# Shaping a nanobody against a Kiloniella methyltransferase

The target is a class I SAM-dependent methyltransferase from Kiloniella.

Target sequence: MDEIKEQNNQGDNGPDKWCDEVALRYVEKYGEHPINRLTAEQAQLEKSDYVLDIGCGSGSALRAAGEIVTTGELIGVDPSPVMVRVSQEESLCHPAFPRMRFLLGGAEAIPLSCDQVTVAWAINTFHHWEDIPLGLSEVQRVLKSGGRFIVVEEVFEDRIGMTPESVLHHLKEAGFECLDHYKTVADGAKMDVLTFRNLKI

Starting nanobody, numbered sequentially along the chain: QVQLQESGGGLVQPGGSLRLSCAASGDISDLDRMGWYRQSPGKQRELVATILDDGYALHVYSVKGRFTISRENAKNAWYLQMNSLKPEDTGVYYCHAIFIYTPDSWGQGTQVTVSS

Backbone model:
């Protein structure tokens, strides 16, 4: 929940209030970033896809996916209870809301059944996973055999992003096959987009 | 599979009140949320209100302050209290259950008519 802080380490002893304020600042800063819409539009989604957004934030990418996915489902997972609430509130009037779910959880324990989704993605959230091998085993578990996993990471000069080579290494070790890698620009930020196939037997 | 049955619809004059009920049969242990939708003639089904499994309720702007969604846990029942009804509230009202692991369920609908 505290991935990005504009202020320092001085805290209120009311953790729910602090978590809420941090989460709301994150939504204000990142919730409508164009990469969310671009990812959904370029993911080659089909009407019947079951889409999982890992670290879904306010739900912006899923709302964009909902314009394409009309018979499948749209599932968001976020470790922040405030973000889960915000995503429901922001999506309440979206036409795809009956096909959306927003669940509390993280990459290391995805609250879904085996083989429940056909496409999954992590937009600027993969670098925050505390246990990448465990998170990838969870993605492989919930994603159908032959399903696609898309990793989007912003390129930073310092140390906030993750290199495409590191992503490729982790995914190959976990049993995924890279299908595509391209670079794009969204709102002035350079992004690497990598698409993988789940080789689960 | 969970089955949903709506009741409580009817004919009412403008300014009147109705209380819709939705009863669920079957296993609702993985429920994510319940919602009330309505379909006016010639229009698509639209959300009216939803209540999450933890009791947090959300209402669309056009009914806020007039309608209240609620849950009675002991009976696996959900309600929509509709006050200050207007002719534009006329339509078929459906309850909708969304689950984490299993397919969603819709009720058959109950007619609400607001007319002089």
């Amino acid at each position: 929940m505290d991935e990005i802080k504009e202020q320092n380490n001085q805290g209120d002893n009311g953790p729910d209030k602090w978590c809420d304020e941090v989460a709301l600042r994150y939504v204000e800063k990142y919730g409508e970033h164009p990469i969310n819409r671009l990812t959904a539009e370029q993911a080659q989604l089909e009407k019947s896809d079951y889409v999982l957004d890992i670290g879904c934030g306010s739900g912006s990418a899923l709302r964009a996916a909902g314009e394409i996915v009309t018979t499948g489902e749209l599932i968001g997972v976020d470790p922040s209870p405030v973000m889960v609430r915000v995503s429901q509130e922001e999506s309440l009037c979206h036409p795809a809301f009956p096909r959306m779910r927003f669940l509390l959880g993280g990459a290391e324990a995805i609250p879904l059944s085996c083989d429940q989704v056909t496409v999954a993605w992590a937009i600027n959230t993969f670098h925050h996973w505390e246990d990448i091998p465990l998170g990838l085993s969870e993605v492989q578990r919930v994603l159908k055999s032959g399903g696609r996993f898309i990793v989007v990471e912003e390129v930073f000069e310092d140390r906030i992003g993750m290199t495409p080579e590191s992503v490729l290494h982790h995914l190959k070790e976990a049993g995924f096959e890279c299908l595509d890698h391209y670079k794009t620009v969204a709102d002035g930020a350079k992004m690497d987009v990598l698409t993988f196939r789940n080789l689960k037997i | 599979q969970v089955q949903l049955q709506e009741s409580g619809g009817g004919l009412v004059q403008p300014g009147g009140s109705l209380r819709l009920s939705c009863a669920a049969s079957g296993d609702i242990s993985d429920l994510d949320r319940m919602g009330w939708y309505r379909q006016s003639p010639g229009k698509q089904r639209e959300l009216v209100a939803t209540i999450l499994d933890d009791g947090y309720a959300l209402h669309v702007y056009s009914v806020k302050g007039r309608f209240t969604i609620s849950r009675e846990n002991a009976k696996n029942a959900w309600y929509l209290q509709m006050n200050s009804l207007k002719p534009e509230d006329t339509g078929v009202y459906y309850c909708h259950a969304i689950f984490i692991y299993t397919p969603d369920s819709w009720g058959q609908g109950t007619q609400v008519t607001v007319s002089s």

All structures and binding changes here are computed predictions, not measurements.

## Contacts across the CDR loops

The first candidate has tyrosine in place of Asp54, serine in place of Tyr101 and phenylalanine in place of Asp104. In the parent, here the starting design, Asp54 forms a salt bridge with target Arg85, Tyr101 rests on target Leu112 and Ser113, and Asp104 lies near the like-charged target Glu73. Does the candidate bind more tightly?

Prediction: No, far less tightly. No reliable pose emerges. Losing a salt bridge and an aromatic contact together may outweigh any relief from repulsion.

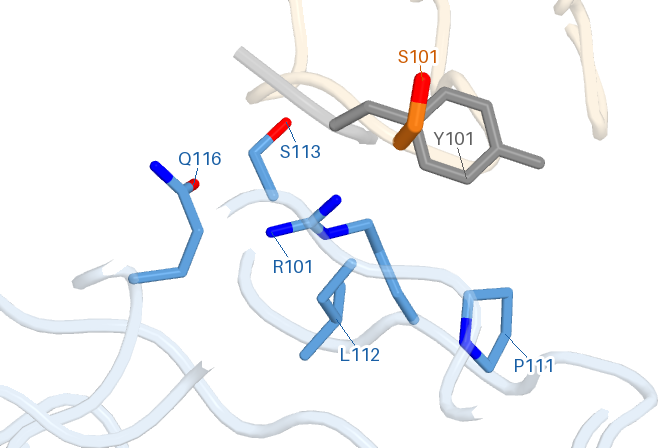
Serine in place of Tyr101 near target Leu112, Ser113 and Gln116, with the old side chain gray, the new one orange and target residues blue. Each close-up shows one of several predicted models, with close polar atoms joined by dashes; the text goes by what most predictions agree on, which may be fewer bonds.

Is a candidate with tyrosines in place of Arg33, Leu58 and Ile100, and leucine in place of Ile98, an improvement? Arg33 lies against target Phe97 and hydrogen-bonds to the backbone there and at Met100. Leu58 touches target Glu89 and Leu92, Ile98 touches target Pro98 and Arg101, and Ile100 meets target Leu103 and Gln116.

Prediction: No, a large step backward. Its placement is uncertain, perhaps because tyrosine cannot reproduce arginine's hydrogen bonds or the added rings crowd the interface.

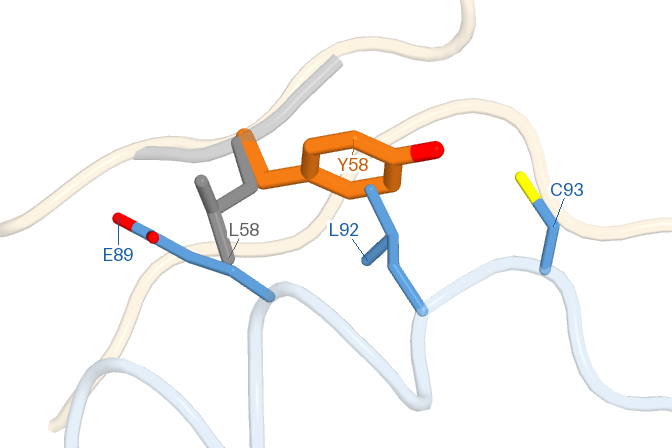
Tyrosine in place of Leu58, overlaid on the parent's pose near target Glu89 and Leu92.

What happens with leucine in place of Arg33 and histidine in place of Phe99? Arg33 holds the target's Phe97 loop, and Phe99 hydrogen-bonds through its backbone to target Arg101.

Prediction: Binding gets much weaker, with no dependable pose. Histidine could keep a backbone bond, whereas leucine's side chain donates none, so suspicion falls on losing Arg33.

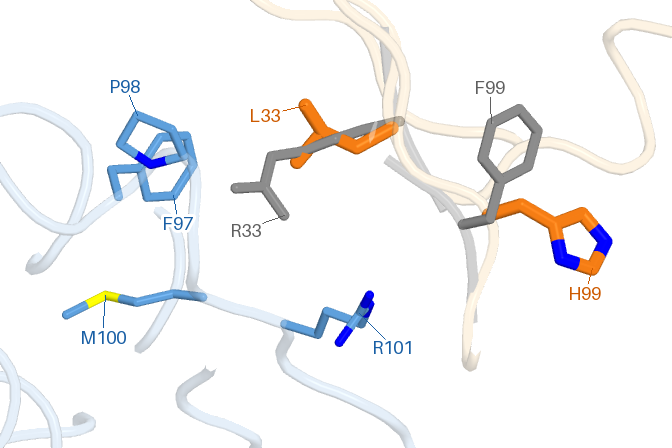
Leucine in place of Arg33 and histidine in place of Phe99, overlaid on the parent's pose near target Phe97 and Arg101.

## Around the target's Arg101 strand

Take leucine in place of Ile98, phenylalanine in place of Tyr101 and proline in place of Thr102. Ile98 contacts target Pro98 and Arg101, Tyr101 contacts target Leu112 and Ser113, and Thr102 has no lasting partner. Is this a stronger or weaker binder?

Prediction: Stronger, and it becomes the parent. The pose shifts: Leu98 keeps target Arg101, Phe101 adds target Gln116, and Pro102 meets target Tyr50. Binder Asp104 no longer sits close to target Glu73. Broader packing and less repulsion plausibly both help.

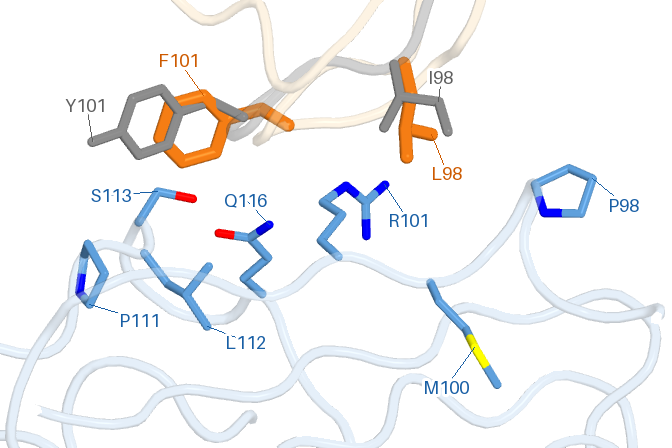
Phenylalanine in place of Tyr101 and leucine in place of Ile98, with target Pro98, Arg101, Leu112, Ser113 and Gln116.

Would serine in place of Arg33, valine in place of His59, leucine in place of Phe99 and phenylalanine in place of Asp104 strengthen the grip? Arg33 and Phe99 bond to the target's loop and strand, while His59 and Asp104 only graze target Leu92 and Pro98, respectively.

Prediction: No, it weakens greatly, and the complex cannot be placed with confidence. Serine is probably too short to reach arginine's partners, though any of the substitutions may contribute.

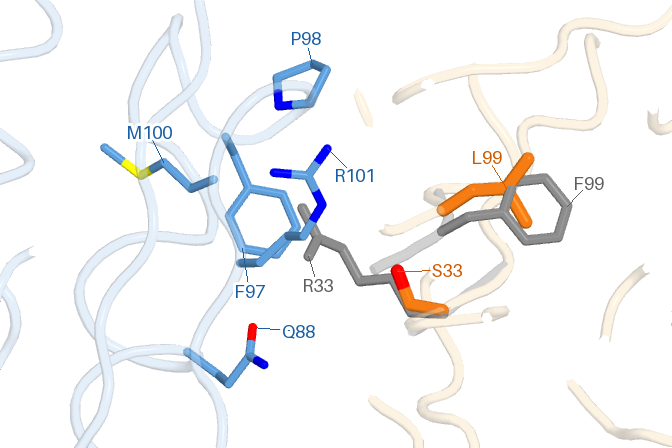
Serine in place of Arg33 and leucine in place of Phe99, overlaid on the parent's pose near target Phe97, Met100 and Arg101.

Next comes leucine in place of Asp32, which brushes target Arg101, Phe102 and Leu103, with proline in place of Ala57, which has no steady contact. Does this candidate bind more tightly?

Prediction: Yes, more tightly, and both substitutions carry forward. Leu32 packs against target Arg101 and Leu103, whose nonpolar carbons likely suit it better than aspartate. Pro57 stays out of contact but may stiffen CDR2. Binder Pro102 gains target Glu73 and Arg101, although Tyr56 loses its hydrogen bond to target Glu89 and Ile100 lets go of target Leu103 and Gln116.

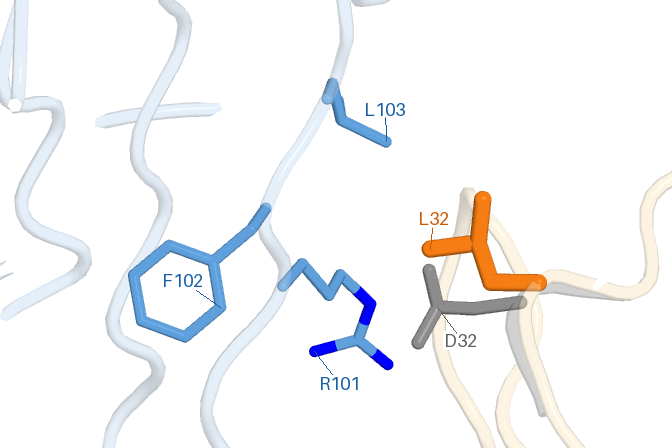
Leucine in place of Asp32 beside target Arg101, Phe102 and Leu103.

## The target's helix and adjoining loop

Is arginine in place of Asp54, with tryptophan in place of Tyr56 and threonine in place of Phe101, an improvement? Asp54 and Tyr56 both engage target Arg85, and Phe101 covers target Leu112, Ser113 and Gln116.

Prediction: No, a large step backward. Trp56 still rests on target Arg85, but Arg54 finds no partner and Thr101 makes only glancing contacts. Reversing the charge and removing the phenylalanine ring are the likely costs.

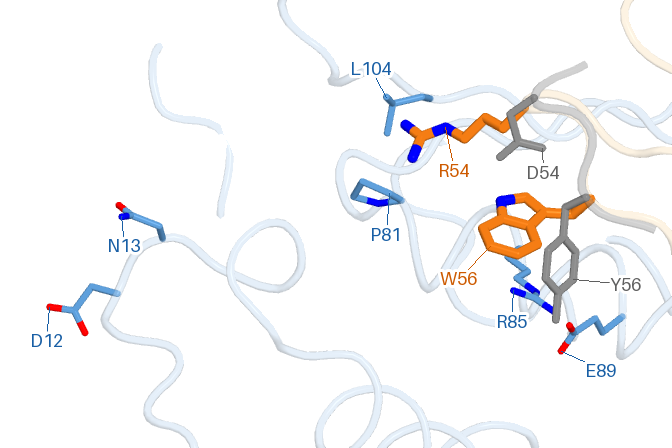
Tryptophan in place of Tyr56 and arginine in place of Asp54 near target Arg85 and Glu89.

What happens with threonine in place of Arg33, the partner of the target's Phe97 loop, and isoleucine in place of Leu98, which leans on target Arg101?

Prediction: Binding gets much weaker, and no trustworthy pose remains. The starting design accommodates Ile98, which points toward the missing arginine.

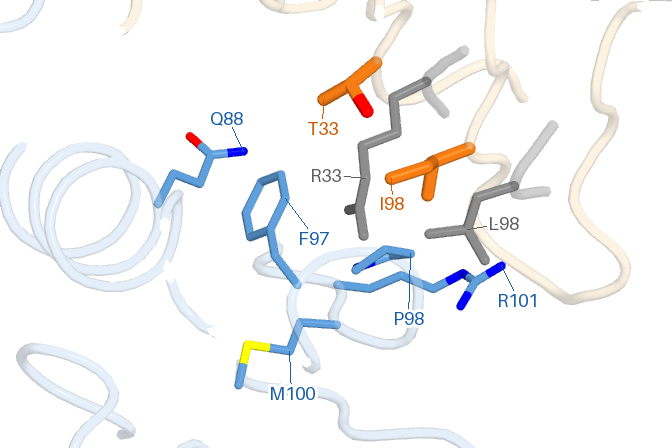
Threonine in place of Arg33 and isoleucine in place of Leu98, near target Phe97, Pro98, Met100 and Arg101.

Consider isoleucine in place of Met34, glutamate in place of Leu52, tyrosine in place of His59 and asparagine in place of Asp104. Met34 has no regular partner, Leu52 touches target Gln88, and His59 and Asp104 skim target Leu92 and Pro98. Stronger or weaker?

Prediction: Stronger, making this the new parent. Ile34, Glu52 and Tyr59 keep much the same contacts, but Asn104 hydrogen-bonds to target Arg101. The pose shifts, restoring binder Ile100's backbone bond to target Gln116 and parting Thr50 from target Phe97. The added bonds may explain the gain, though no substitution is tested alone.

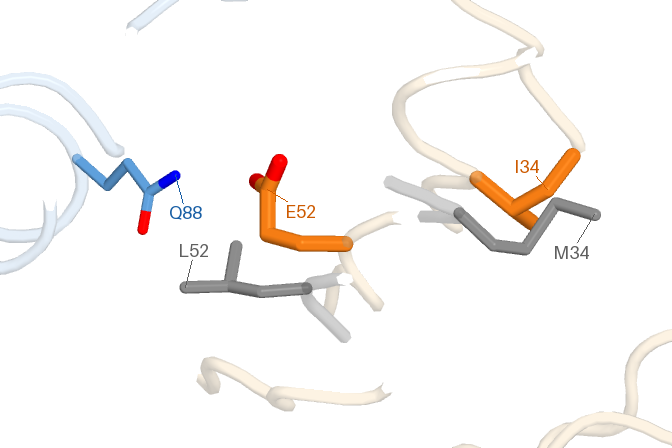
Glutamate in place of Leu52 and isoleucine in place of Met34, shown with target Gln88.

Would tyrosine in place of Glu52, threonine in place of Asp54, leucine in place of Phe99 and arginine in place of Pro102 strengthen the grip? The old residues meet, in order, target Gln88, Arg85, Arg101, and Tyr50 with Glu73.

Prediction: No, it weakens sharply. Tyr52 and Leu99 preserve their contacts, but Thr54 loses the salt bridge. Arg102 trades proline's packing for a backbone bond to target Arg101, and Asn104 loses its bond there. These losses probably outweigh the new bond.

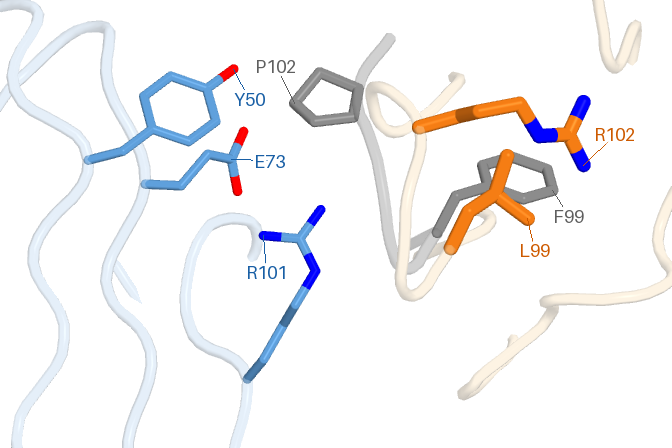
Arginine in place of Pro102 and leucine in place of Phe99, with target Tyr50, Glu73 and Arg101.

Now take glutamate in place of Asp54, glycine in place of Leu58 and methionine in place of Phe99. Asp54 pairs with target Arg85, Leu58 spans target Gln88, Glu89 and Leu92, and Phe99 bonds to target Arg101. Is binding tighter?

Prediction: No, it is less tight. Met99 keeps the backbone bond, but Gly58 has no side chain to cover the helix. Glu54 misses the salt bridge despite its charge, suggesting that length matters too.

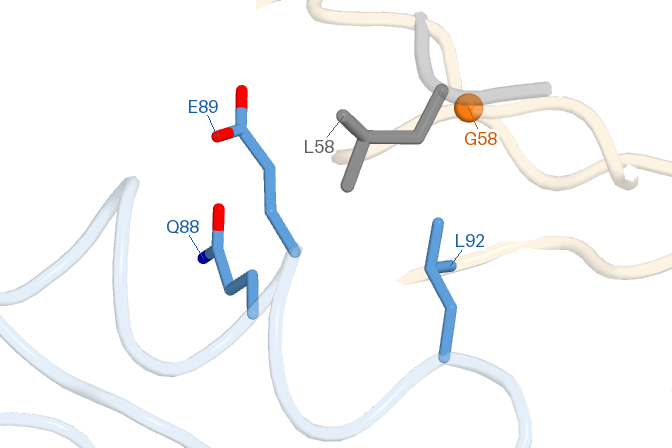
Glycine in place of Leu58 opposite target Gln88, Glu89 and Leu92.

Are tryptophans in place of Tyr56 and Leu58, with serine in place of Leu98, an improvement? The first two sit on the target helix, and Leu98 lies against target Arg101.

Prediction: No, a large step backward. Both tryptophans touch target Arg85, and Trp58 retains Glu89 and Leu92 but loses Gln88. Ser98 only grazes target Pro98. Lost packing on target Arg101 is a plausible cause, and the larger rings evidently do not compensate.

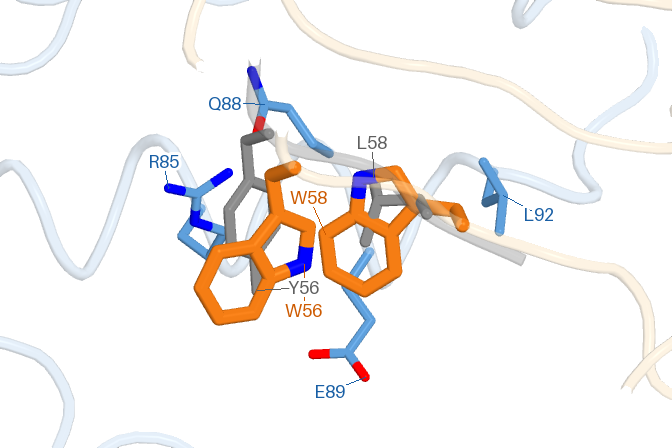
Tryptophans in place of Leu58 and Tyr56 along target Arg85, Gln88, Glu89 and Leu92.

## The CDR1 and CDR2 side of the interface

What happens with aspartate in place of Arg33, valine in place of Tyr56, glutamate in place of Leu98 and arginine in place of Pro102? The old residues contact, in order, the target's Phe97 loop, Arg85, Arg101, and Tyr50 with Glu73.

Prediction: Binding gets far weaker, without a credible pose. Aspartate cannot donate hydrogen bonds to backbone carbonyls as arginine can, and three packing residues change at once.

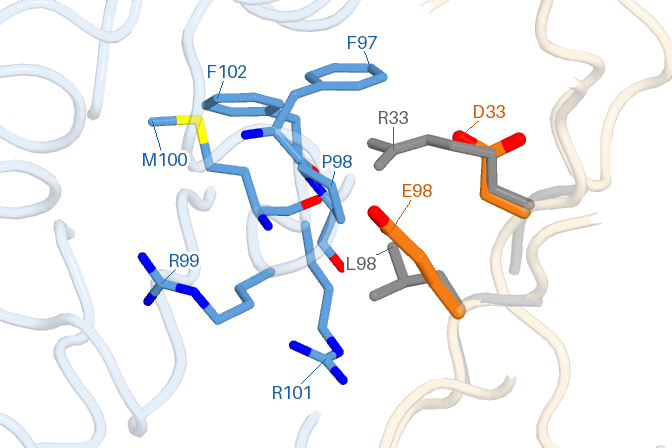
Aspartate in place of Arg33 and glutamate in place of Leu98, overlaid on the parent's pose near target Phe97 through Phe102.

Tyrosine goes in place of Leu58, which covers target Gln88, Glu89 and Leu92, and arginine in place of Tyr59, which just reaches target Leu92. Is the result stronger or weaker?

Prediction: Weaker. Tyr58 touches target Trp18, Arg85, Glu89 and Leu92, and Arg59 forms a salt bridge with target Asp16. Target Gln88 loses contact with both binder positions 52 and 58, but the contacts alone do not clearly explain the decline.

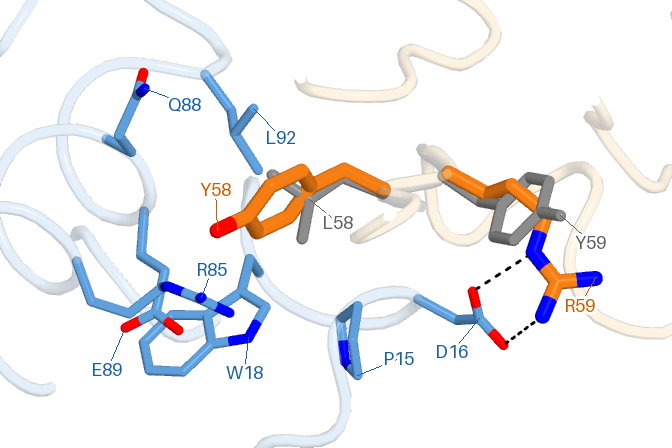
Tyrosine in place of Leu58 and arginine in place of Tyr59 near target Asp16, Trp18 and Leu92, with the parent overlaid on the new pose.

Would proline in place of Leu32 and methionine in place of Leu58 strengthen the grip? Leu32 touches target Arg101 and Leu103, and Leu58 lies along the target helix.

Prediction: No, it weakens greatly. Pro32 loses target Leu103, and Met58 loses target Glu89. The pose shifts, breaking the backbone bonds from binder Phe99 and Ile100 to target Arg101, and from Ile100 to target Gln116. Proline may distort CDR1 and unsettle neighboring CDR3.

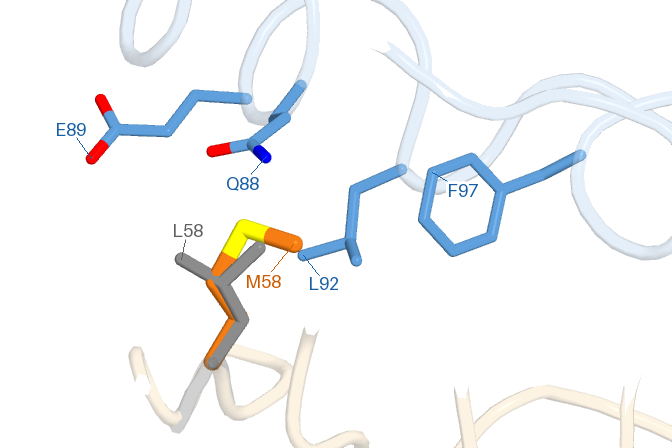
Methionine in place of Leu58 near target Gln88, Glu89 and Leu92, with the parent overlaid on the new pose.

Do isoleucines in place of Arg33 and Leu98, the partners of the target's Phe97 loop and Arg101, give tighter binding?

Prediction: No, far looser, with no convincing placement. Ile98 has been tolerated before, so a nonpolar side chain at position 33 again looks inadequate.

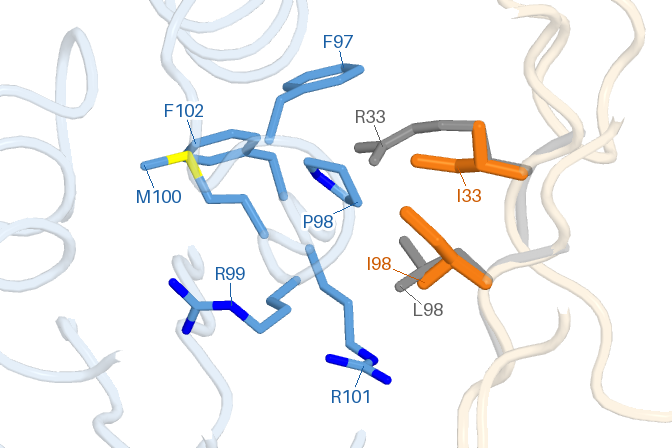
Isoleucines in place of Arg33 and Leu98, overlaid on the parent's pose near target Phe97 through Phe102.

Is aspartate in place of Arg33, with valine in place of Tyr56, an improvement? Arg33 bonds to the target backbone at Phe97 and Met100, and Tyr56 rests on target Arg85.

Prediction: No, a large step backward, and the pose is unresolved. Aspartate may repel the backbone oxygens, while valine offers the helix less surface.

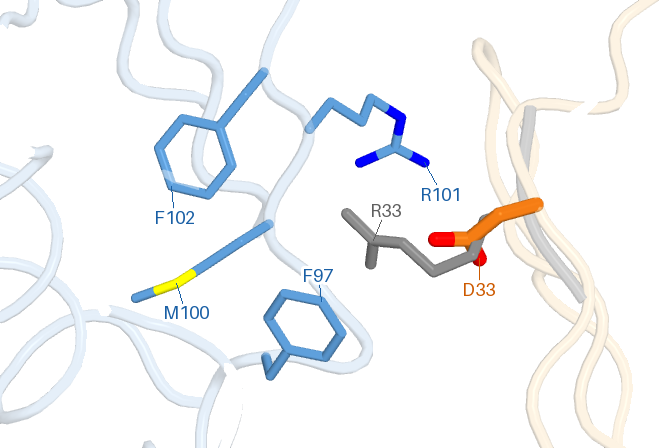
Aspartate in place of Arg33, overlaid on the parent's pose near target Phe97 and Met100.

## What this target wants

The best design carries Leu32, Ile34, Glu52, Pro57, Tyr59, Leu98, Phe101, Pro102 and Asn104. It has a confidently modelled interface and is predicted to bind far better than the start.

Final sequence: QVQLQESGGGLVQPGGSLRLSCAASGDISDLLRIGWYRQSPGKQRELVATIEDDGYPLYVYSVKGRFTISRENAKNAWYLQMNSLKPEDTGVYYCHALFIFPPNSWGQGTQVTVSS

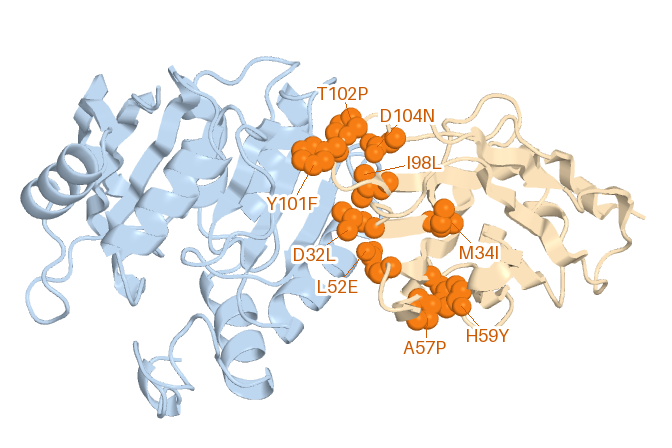
The final complex, with the target pale blue, the binder pale orange and substituted side chains as orange spheres.

The predictions favor keeping binder Arg33 to hydrogen-bond with the target backbone at Phe97 and Met100. Every candidate replacing it loses a reliable pose, though it is never changed alone. Nearby, binder Tyr37, His96 and Trp106 surround target Pro98.

Along the target helix, they favor a short acid at binder position 54 and tyrosine at 56 for Arg85, with leucine at 58 across Gln88, Glu89 and Leu92. Around target Arg101, they favor leucines at binder positions 32 and 98, backbone bonds from 99 and 100, and a neutral hydrogen-bonding side chain at 104. Binder Phe101 and Pro102 extend the packing to target Gln116 and Tyr50.

Most of these preferences are inferred from combined substitutions. They argue against breaking the salt bridge at binder position 54, shrinking 98 or 101, putting proline at 32, or adding bulk at 58 merely to touch more of the target.